A nanobody on a plant peptidase S26 domain

The surface this nanobody covers combines an exposed strand, a short helix and the loops around them, offering backbone groups for hydrogen bonds and nonpolar side chains for packing. It belongs to a peptidase S26 domain-containing protein from flowering plants (Mesangiospermae).

Target sequence: MVYGPSMLPTLNVTGDVLLVEHVSPFLGKVGPGDVVLVRATDNPRKIITKRVMGMENDFVTFLPDPGLSDSSVTVKVPKGHVWIQGDNIYASRDSRQLGPIPYGLILGKVFFRVWPPEGFGSLRQEL

Starting nanobody: QVQLVESGGGLVQPGGSLRLSCAASGFTISNYIMGWYRQAPGKQRELVARFRLGSWTAYADSVKGRFTISGDNAKNTVYLQMNSLKPEDTAVYYCNASPRRNLSSGDGAEYWGQGTQVTVSS

Structure prediction before any mutation:
């Protein structure tokens, strides 16, 4: 699985061995801080990895132009949607450009790294 | 041919109101993420408000509660209602249309209007 730089430094571009489960999205048990697999809307064969920043009815504050402007923007996540972002705020195309993503595009939850040893552990972050 | 034409800018006193319009042609506004940006002299262009008509709305924290973005599908027009205007709102305001399908790599064209000047001064 190729992640690109959008989850740096949390996920390396290559070499991580990760545990993925598909039951939590089906049961609606995905929340802020979880790392998820998402079907790309512009290429439905492509699966990308992002972090959930907010669920329906959450308010999410973000910087639309990191490195260029300090202006922050806040959105209320609509029903049936989720707000996702890459951990590398400078190199990720995510909800900051595309808006909230339908929850049904979440295919799985990447919850644990088992390799490399220096990165062993849970991938969920408290937001 | 895609075109975005802004109107409604002008000179207004602090505390006043203006309503900007952005008439779109060559595409349907409901198929795009529509937004308003502004650029003051010597500053970077910044997002003011953006929305997917009928779905979600986002506001810069500096204008939240004072500005309202809206749209009229029948007229294919986006509006920015600006209330309680302050001198720091002085800028050229630009209408923007962004493609919705951009999770992996950019495709589809982004469109900009020519801008309309808003000046808030006593």
């Amino acid at each position: 699985m190729v992640y690109g730089p959008s989850m740096l430094p949390t996920l390396n571009v290559t070499g991580d061995v990760l545990l993925v489960e598909h039951v939590s999205p089906f049961l609606g048990k995905v929340g802020p801080g979880d790392v998820v697999l998402v079907r790309a809307t512009d290429n439905p064969r492509k699966i990308i990895t992002k972090r959930v920043m907010g669920m329906e009815n959450d308010f999410v504050t973000f910087l639309p132009d990191p490195g260029l402007s300090d202006s922050s923007v806040t959105v209320k996540v609509p029903k049936g949607h989720v707000w996702i972002q890459g951990d590398n705020i400078y190199a990720s195309r995510d909800s900051r450009q595309l808006g909230p993503i339908p929850y049904g595009l979440i295919l799985g939850k990447v919850f644990f790294r088992v390799w490399p040893p220096e990165g062993f552990g849970s991938l969920r972050q408290e937001l | 041919q895609v075109q975005l034409v802004e109107s409604g800018g002008g000179l207004v006193q602090p505390g006043g109101s203006l309503r900007l319009s952005c008439a779109a042609s060559g595409f349907t506004i409901s198929n795009y993420i529509m937004g308003w940006y502004r650029q003051a002299p010597g500053k970077q262009r910044e997002l003011v408000a953006r929305f997917r008509l009928g779905s979600w709305t986002a506001y810069a924290d500096s204008v939240k509660g004072r500005f309202t973005i809206s749209g009229d599908n029948a007229k294919n027009t986006v509006y920015l209602q600006m209330n309680s205007l302050k001198p720091e709102d002085t800028a050229v305001y630009y209408c923007n249309a962004s493609p919705r399908r951009n999770l992996s790599s950019g495709d589809g064209a982004e469109y900009w209007g020519q801008g309309t000047q808003v000046t808030v001064s006593s």

All structures here are computed, and every effect on binding is a prediction from an interface score, not a measurement. Numbering runs sequentially along each chain, without an antibody scheme. Replacements are always in the binder, and each round is built on and compared with the current lead, initially the starting nanobody.

Q: In CDR2, Tyr59 makes a backbone-to-backbone hydrogen bond with target Thr74. In CDR3, Leu103 packs against target Ala40, Ile48, Leu98 and Ile101, while Gly106 grazes target Arg93. What does Tyr59→Phe + Leu103→Lys + Gly106→Ser do?

A: The variant is inferior by the score. Phe59 keeps the backbone bond, but Lys103 and Ser106 find no stable partners, and binder Ser104 loses its side-chain hydrogen bond to target Asp42 and its packing on target Lys46. A charge probably suits leucine's nonpolar patch poorly.

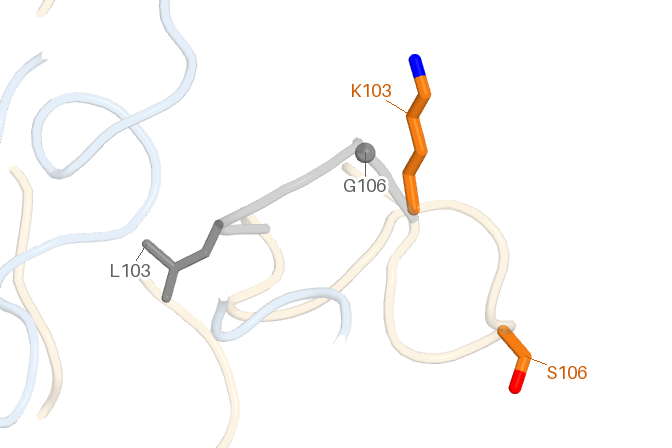
Leu103→Lys + Gly106→Ser, with the old binder overlaid on the new pose, old side chains gray and new ones orange; target residues, blue in these close-ups, are too distant to be drawn here. Dashes in these pictures mark polar contacts in a single prediction; the description keeps to bonds found in a majority of the models.

Q: Binder Ser104 hydrogen-bonds to target Asp42, next to Leu103 on its nonpolar patch and the lightly engaged Gly106. How does Leu103→Pro + Ser104→Tyr + Gly106→Ser fare?

A: It is far inferior by the score, with no reliable placement on the target. Proline may distort the loop while tyrosine disrupts serine's bonds, but their effects cannot be separated.

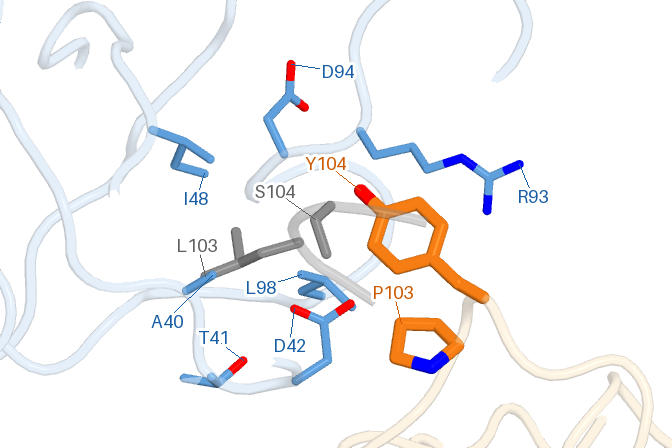
Leu103→Pro + Ser104→Tyr overlaid on the earlier pose, near target Asp42, Ile48 and Leu98.

Q: Binder Thr57 brushes the target strand from Thr74 to Lys76, Arg100 grazes target Leu98, and Asn102 lightly touches target Asp42, Arg93 and Leu98. What follows from Thr57→Glu + Arg100→Met + Asn102→Asp?

A: This design is superior by the score and becomes the current lead, carrying all three replacements forward. Glu57 and Met100 remain peripheral. Asp102 packs against target Ala40 and Asp42 and hydrogen-bonds to the latter's backbone. That grip may outweigh the repulsion between the aspartates, although no replacement is tested alone.

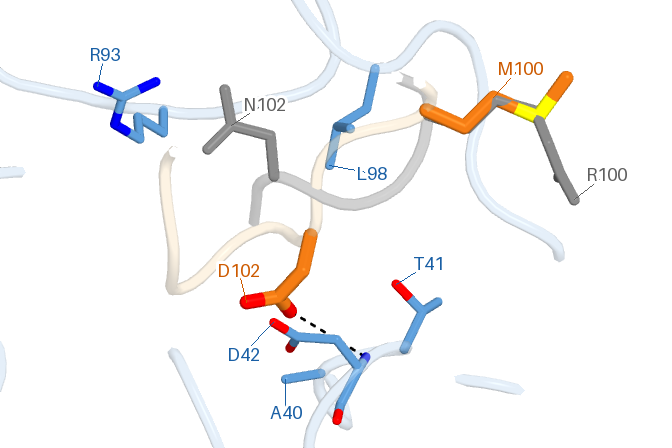
Asn102→Asp + Arg100→Met, with target Ala40, Asp42, Arg93 and Leu98.

Q: Binder Leu103 now sits among target Val38, Ile48, Ile84, Asp94, Leu98 and Ile101. Ala58 in CDR2 rests on target Val75, and Ser105 grazes target Asp42 and Arg93. What about Ala58→Gln + Leu103→Arg + Ser105→Arg?

A: By the score it is far inferior, and the model cannot place it confidently. Arginine probably fits the largely nonpolar site badly, and glutamine may crowd the strand.

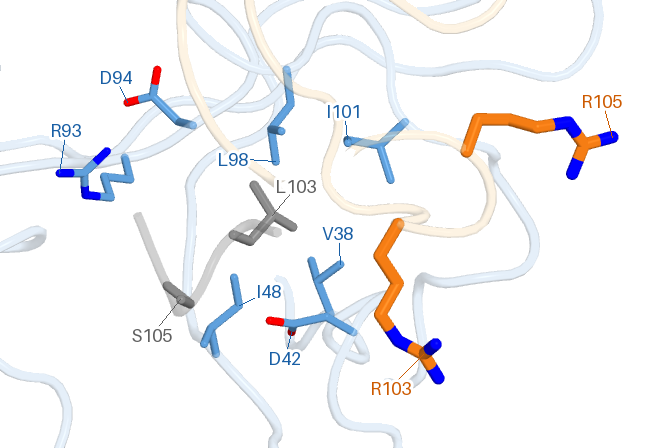
Leu103→Arg + Ser105→Arg overlaid on the earlier pose, near target Asp42, Ile48, Arg93 and Leu98.

Q: Binder Arg101 packs on target Leu98, close to the like charge of target Arg93. With Ala58 and Leu103 seated as before, what does Ala58→Glu + Arg101→Met + Leu103→Phe bring?

A: The result is far inferior by the score, again without a trustworthy pose. Any relief from removing the positive charge is not enough. A larger, charged residue against target Val75 is one plausible cause.

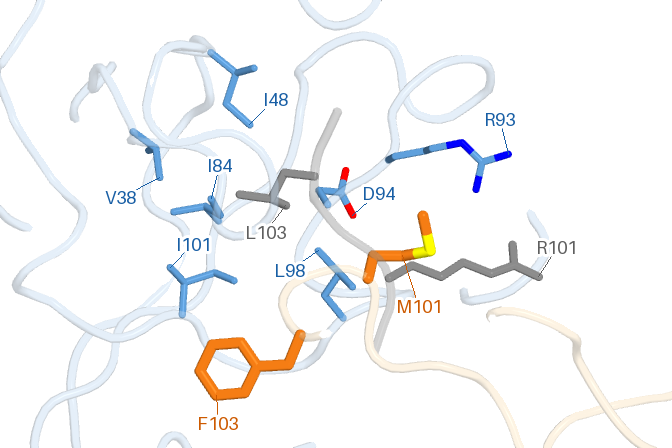
Leu103→Phe + Arg101→Met overlaid on the earlier pose, near target Ile48, Ile84, Arg93 and Leu98.

Q: Ile33 in CDR1 packs on target Leu98, Ala58 meets target Val75, and Ser105 makes only glancing contact. How does Ile33→Met + Ala58→Val + Ser105→Ile compare?

A: No credible pose emerges for this variant, which is far inferior by the score. All three new residues are nonpolar, so shape may be the problem. Every enlargement of Ala58 so far has accompanied a lost pose, suggesting little room there.

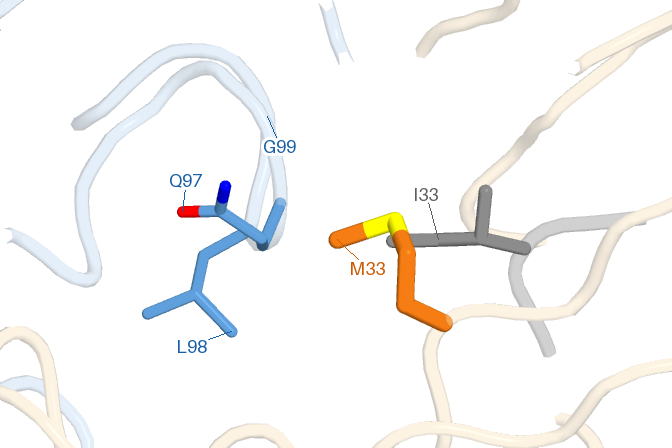
Ile33→Met, with target Gln97, Leu98 and Gly99.

Q: Binder Tyr59 holds target Thr74 through its backbone, Leu103 occupies the nonpolar patch, and Gly106 skims target Arg93. What happens with Tyr59→Trp + Leu103→Phe + Gly106→Phe?

A: It is about level by the score, and the current lead stays. Trp59 retains the backbone bond and Phe106 has no lasting contact. Phe103 covers most of leucine's patch and adds a backbone hydrogen bond to target Asp42, while binder Asp102 gains one to target Arg93. The patch evidently accepts a ring, which shifts suspicion for round five toward positions 58 and 101.

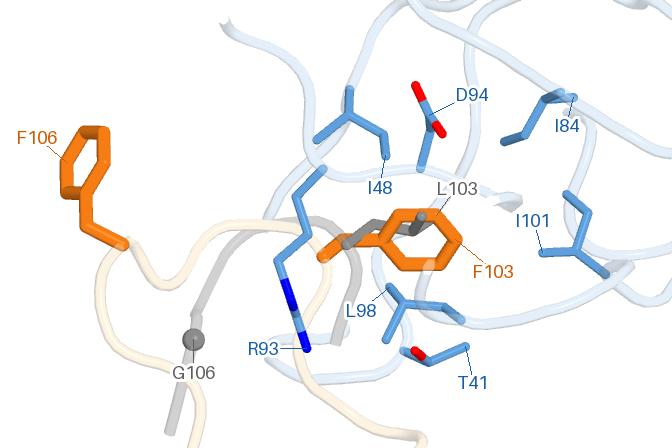
Leu103→Phe + Gly106→Phe, with target Ile48, Ile84, Arg93, Leu98 and Ile101.

Q: Trp56 in CDR2 lies against target Pro78, Gly99 and Pro100, Arg101 against target Leu98, and Asp102 against target Ala40 and Asp42. Where does Trp56→Tyr + Arg101→Ser + Asp102→Glu lead?

A: To a design far inferior by the score. Tyr56 gains a hydrogen bond to the backbone of target Gly99 but leaves Pro78. Ser101 bonds through its backbone to target Arg93, and Glu102 packs on target Ala40, Ile48 and Leu98. Elsewhere, binder Leu47 and Ala58 lose their packing on the strand, and Arg50 its bond to target Gln97. Several new hydrogen bonds apparently cannot repay this unsettled fit.

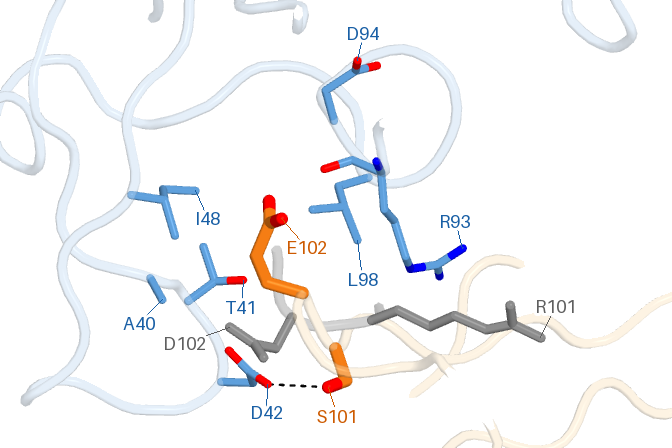
Asp102→Glu + Arg101→Ser, with target Ala40, Asp42, Ile48, Arg93 and Leu98.

Q: Binder Ala58 and Tyr59 meet the strand at target Val75 and Thr74, and Gly106 is just within reach of target Arg93. What comes of Ala58→Ser + Tyr59→Asp + Gly106→Tyr?

A: The score rates it inferior. All three positions keep their contacts, so these do not explain the decline. Serine does preserve the pose, consistent with a size limit at 58.

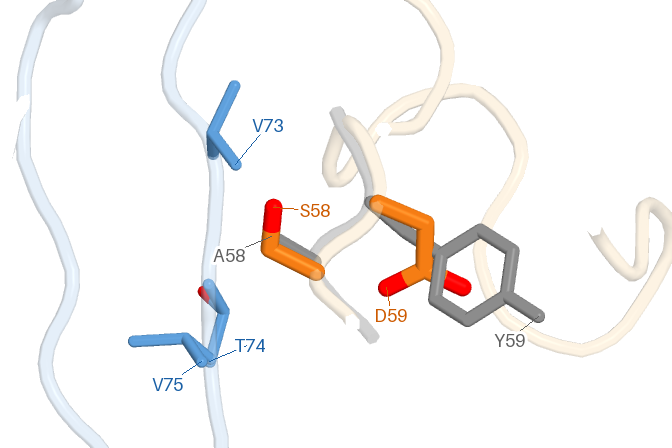
Ala58→Ser + Tyr59→Asp, with target Val73, Thr74 and Val75.

Q: Binder Ile33 touches target Leu98, Tyr59 pairs with target Thr74, and Asp102 bonds to the backbone of target Asp42. How does Ile33→Val + Tyr59→Arg + Asp102→Glu perform?

A: It is inferior by the score. Arg59 keeps the backbone bond, and Glu102 trades aspartate's contacts for a salt bridge with target Lys46. The shorter Val33 only skims target Gln97 and Leu98, and binder Leu103 loses target Ile84. The lost packing may cost more than an exposed ion pair returns.

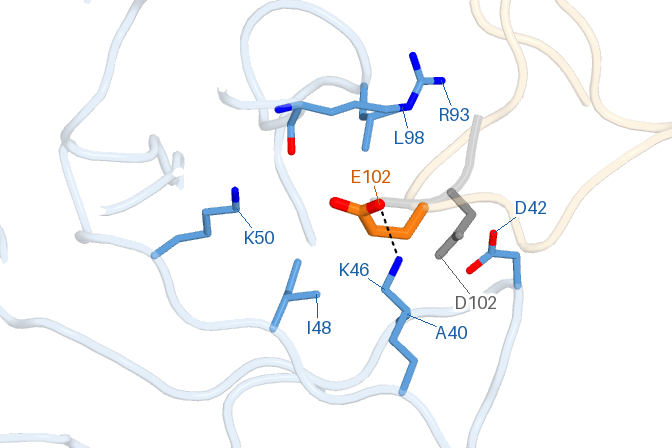
Asp102→Glu, with target Ala40, Asp42 and Lys46.

Q: Binder Met100 hardly reaches target Leu98, Tyr59 bonds to target Thr74, and Asp102 sits against target Ala40 and Asp42. What is the effect of Tyr59→Lys + Met100→Ile + Asp102→Tyr?

A: Superior by the score, this becomes the current lead with all three replacements. Lys59 keeps the backbone bond and Ile100 has no steady partner. Tyr102 packs against target Thr41, Ile101, Pro102 and Leu105, while binder Ile33 and Leu103 give up some packing. Covering this largely nonpolar surface and removing the acid beside target Asp42 are plausible gains, though neither is isolated.

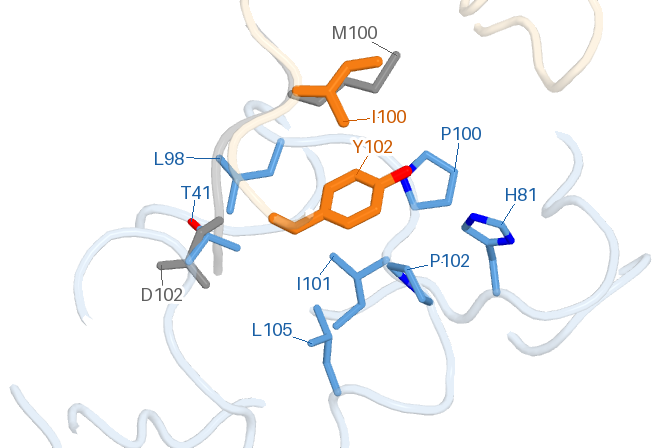
Asp102→Tyr + Met100→Ile, with the old binder overlaid on the new pose, near target Thr41, Ile101, Pro102 and Leu105.

Q: Binder Ser55 grazes target Pro78, Lys59 pairs with target Thr74, and Tyr102 occupies its new site. What does Ser55→Val + Lys59→Tyr + Tyr102→Asp yield?

A: A design inferior by the score. Val55 stays marginal and Tyr59 keeps the backbone bond. Asp102 hydrogen-bonds to the backbones of target Thr41 and Asp42, and binder Ile33 and Leu103 regain packing. Even so, these contacts seem not to compensate for the missing ring and renewed charge repulsion.

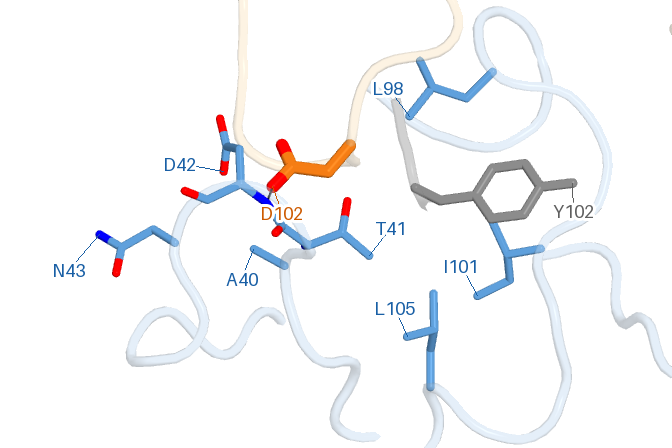
Tyr102→Asp, with target Ala40, Thr41, Asp42, Ile101 and Leu105.

Q: Binder Ile33 now only brushes target Leu98, Ala58 still rests on target Val75, and Tyr102 lies against target Ile101 and its neighbors. How about Ile33→Phe + Ala58→Tyr + Tyr102→Ile?

A: It is far inferior by the score and has no dependable pose. Bulk at 58 is again a suspect, so this says little about isoleucine at 102.

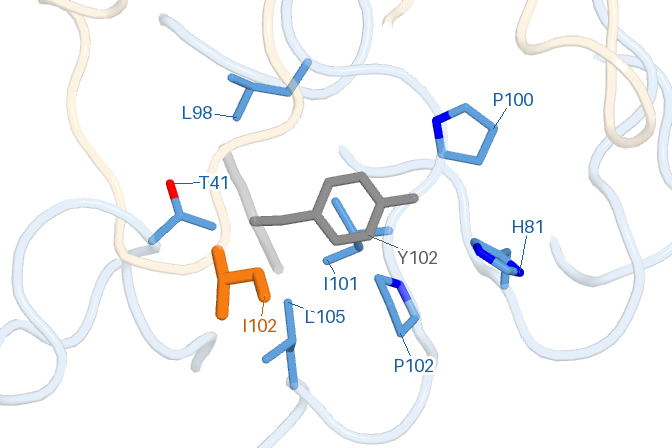
Tyr102→Ile overlaid on the earlier pose, near target Thr41, Ile101, Pro102 and Leu105.

Q: Binder Arg101 remains near target Arg93, with Lys59 on the strand and Tyr102 on its nonpolar site. What results from Lys59→Tyr + Arg101→Leu + Tyr102→Asp?

A: The score finds it far inferior. Tyr59 keeps its bond, Asp102 returns to target Asp42, and Leu101 merely grazes target Arg93 and Leu98, although binder Ile33 and Leu103 recover packing. Round twelve shares two of these replacements and falls less, hinting that Arg101 is useful for reasons its contacts do not reveal.

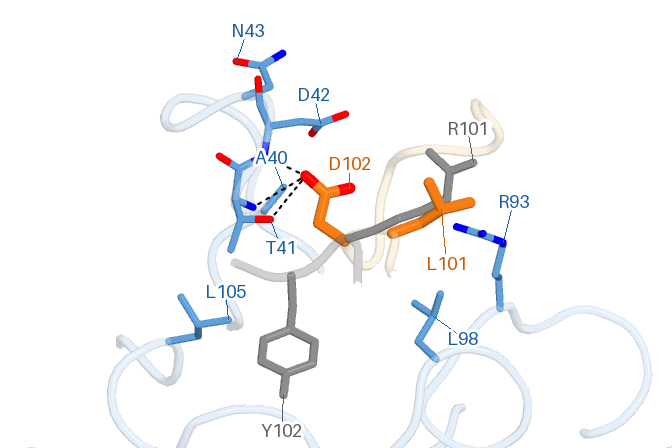
Tyr102→Asp + Arg101→Leu, with target Thr41, Asp42, Arg93 and Leu98.

Q: Arg50 in CDR2 hydrogen-bonds to the backbones of target Arg96 and Gln97 in the helix, Ile33 skims target Leu98, and Lys59 holds target Thr74. What does Ile33→Val + Arg50→Ser + Lys59→Asp do?

A: This variant is far inferior by the score. Asp59 retains the backbone bond, but Val33 and Ser50 have no stable contact, and binder Leu47 loses target Pro64. Serine is probably too short to reach the carbonyls that arginine holds.

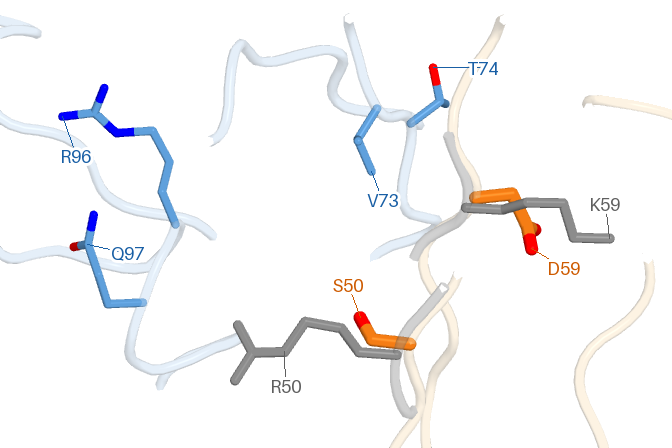
Lys59→Asp + Arg50→Ser, with target Thr74, Arg96 and Gln97.

Q: Binder Ile33 is barely engaged, Ser104 now has no steady partner, and Tyr102 packs on target Thr41, Ile101, Pro102 and Leu105. How does Ile33→Val + Tyr102→Phe + Ser104→Thr fare?

A: By the score, it is inferior. Val33 loses touch and Thr104 grazes target Asp42. Phe102 keeps target Ile101 and Leu105, reaches Ile84 and bonds through its backbone to Thr41, but leaves Pro102. Tyrosine's hydroxyl may help position the ring, though the other replacements could also be responsible.

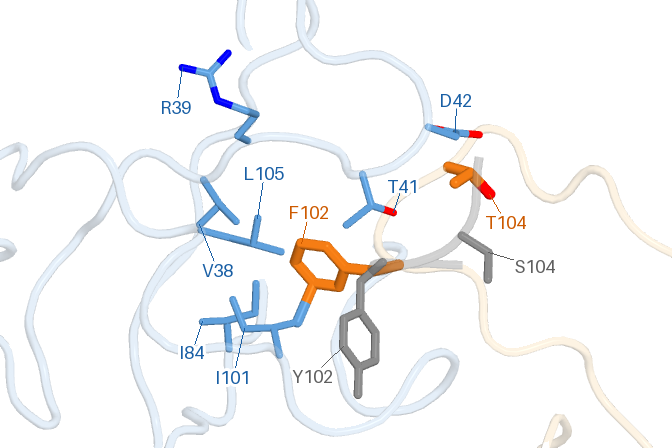
Tyr102→Phe + Ser104→Thr, with target Thr41, Asp42, Ile84, Ile101 and Leu105.

The best design overall comes from round eleven and differs from the start by Thr57→Glu + Tyr59→Lys + Arg100→Ile + Asn102→Tyr. It is far superior to the start by the score, and its predicted interface is moderately confident.

Final nanobody: QVQLVESGGGLVQPGGSLRLSCAASGFTISNYIMGWYRQAPGKQRELVARFRLGSWEAKADSVKGRFTISGDNAKNTVYLQMNSLKPEDTAVYYCNASPIRYLSSGDGAEYWGQGTQVTVSS

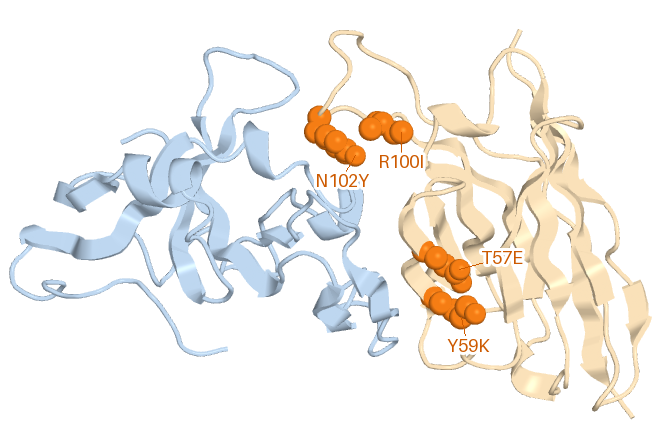
The final complex, with the target pale blue, the binder pale orange and side chains that differ from the start as orange spheres.

Along the target strand, the predictions favor a small residue at binder 58, preferably alanine, against Val75. Position 59 bonds through its backbone and keeps that bond with many side chains. The framework contacts, never replaced here, complete this side: Glu46 bonds to target Ser71, Leu47 packs on target Pro64 and Val73, and Asp61 bonds to target Ser72 and Thr74.

Around the helix and loops, they favor a long hydrogen-bond donor at binder 50, a broad ring like tryptophan at 56, and tyrosine at 102 against target Thr41, Ile101, Pro102 and Leu105. Leucine or phenylalanine suits binder 103, although its packing recedes once Tyr102 arrives. Because replacements come in groups, these preferences remain inferences. The predictions argue against bulk at 58, positive charge or proline at 103, trading Tyr102 for an acid, and replacing Ile33, Arg50 or Arg101, even though the last sits near a like charge.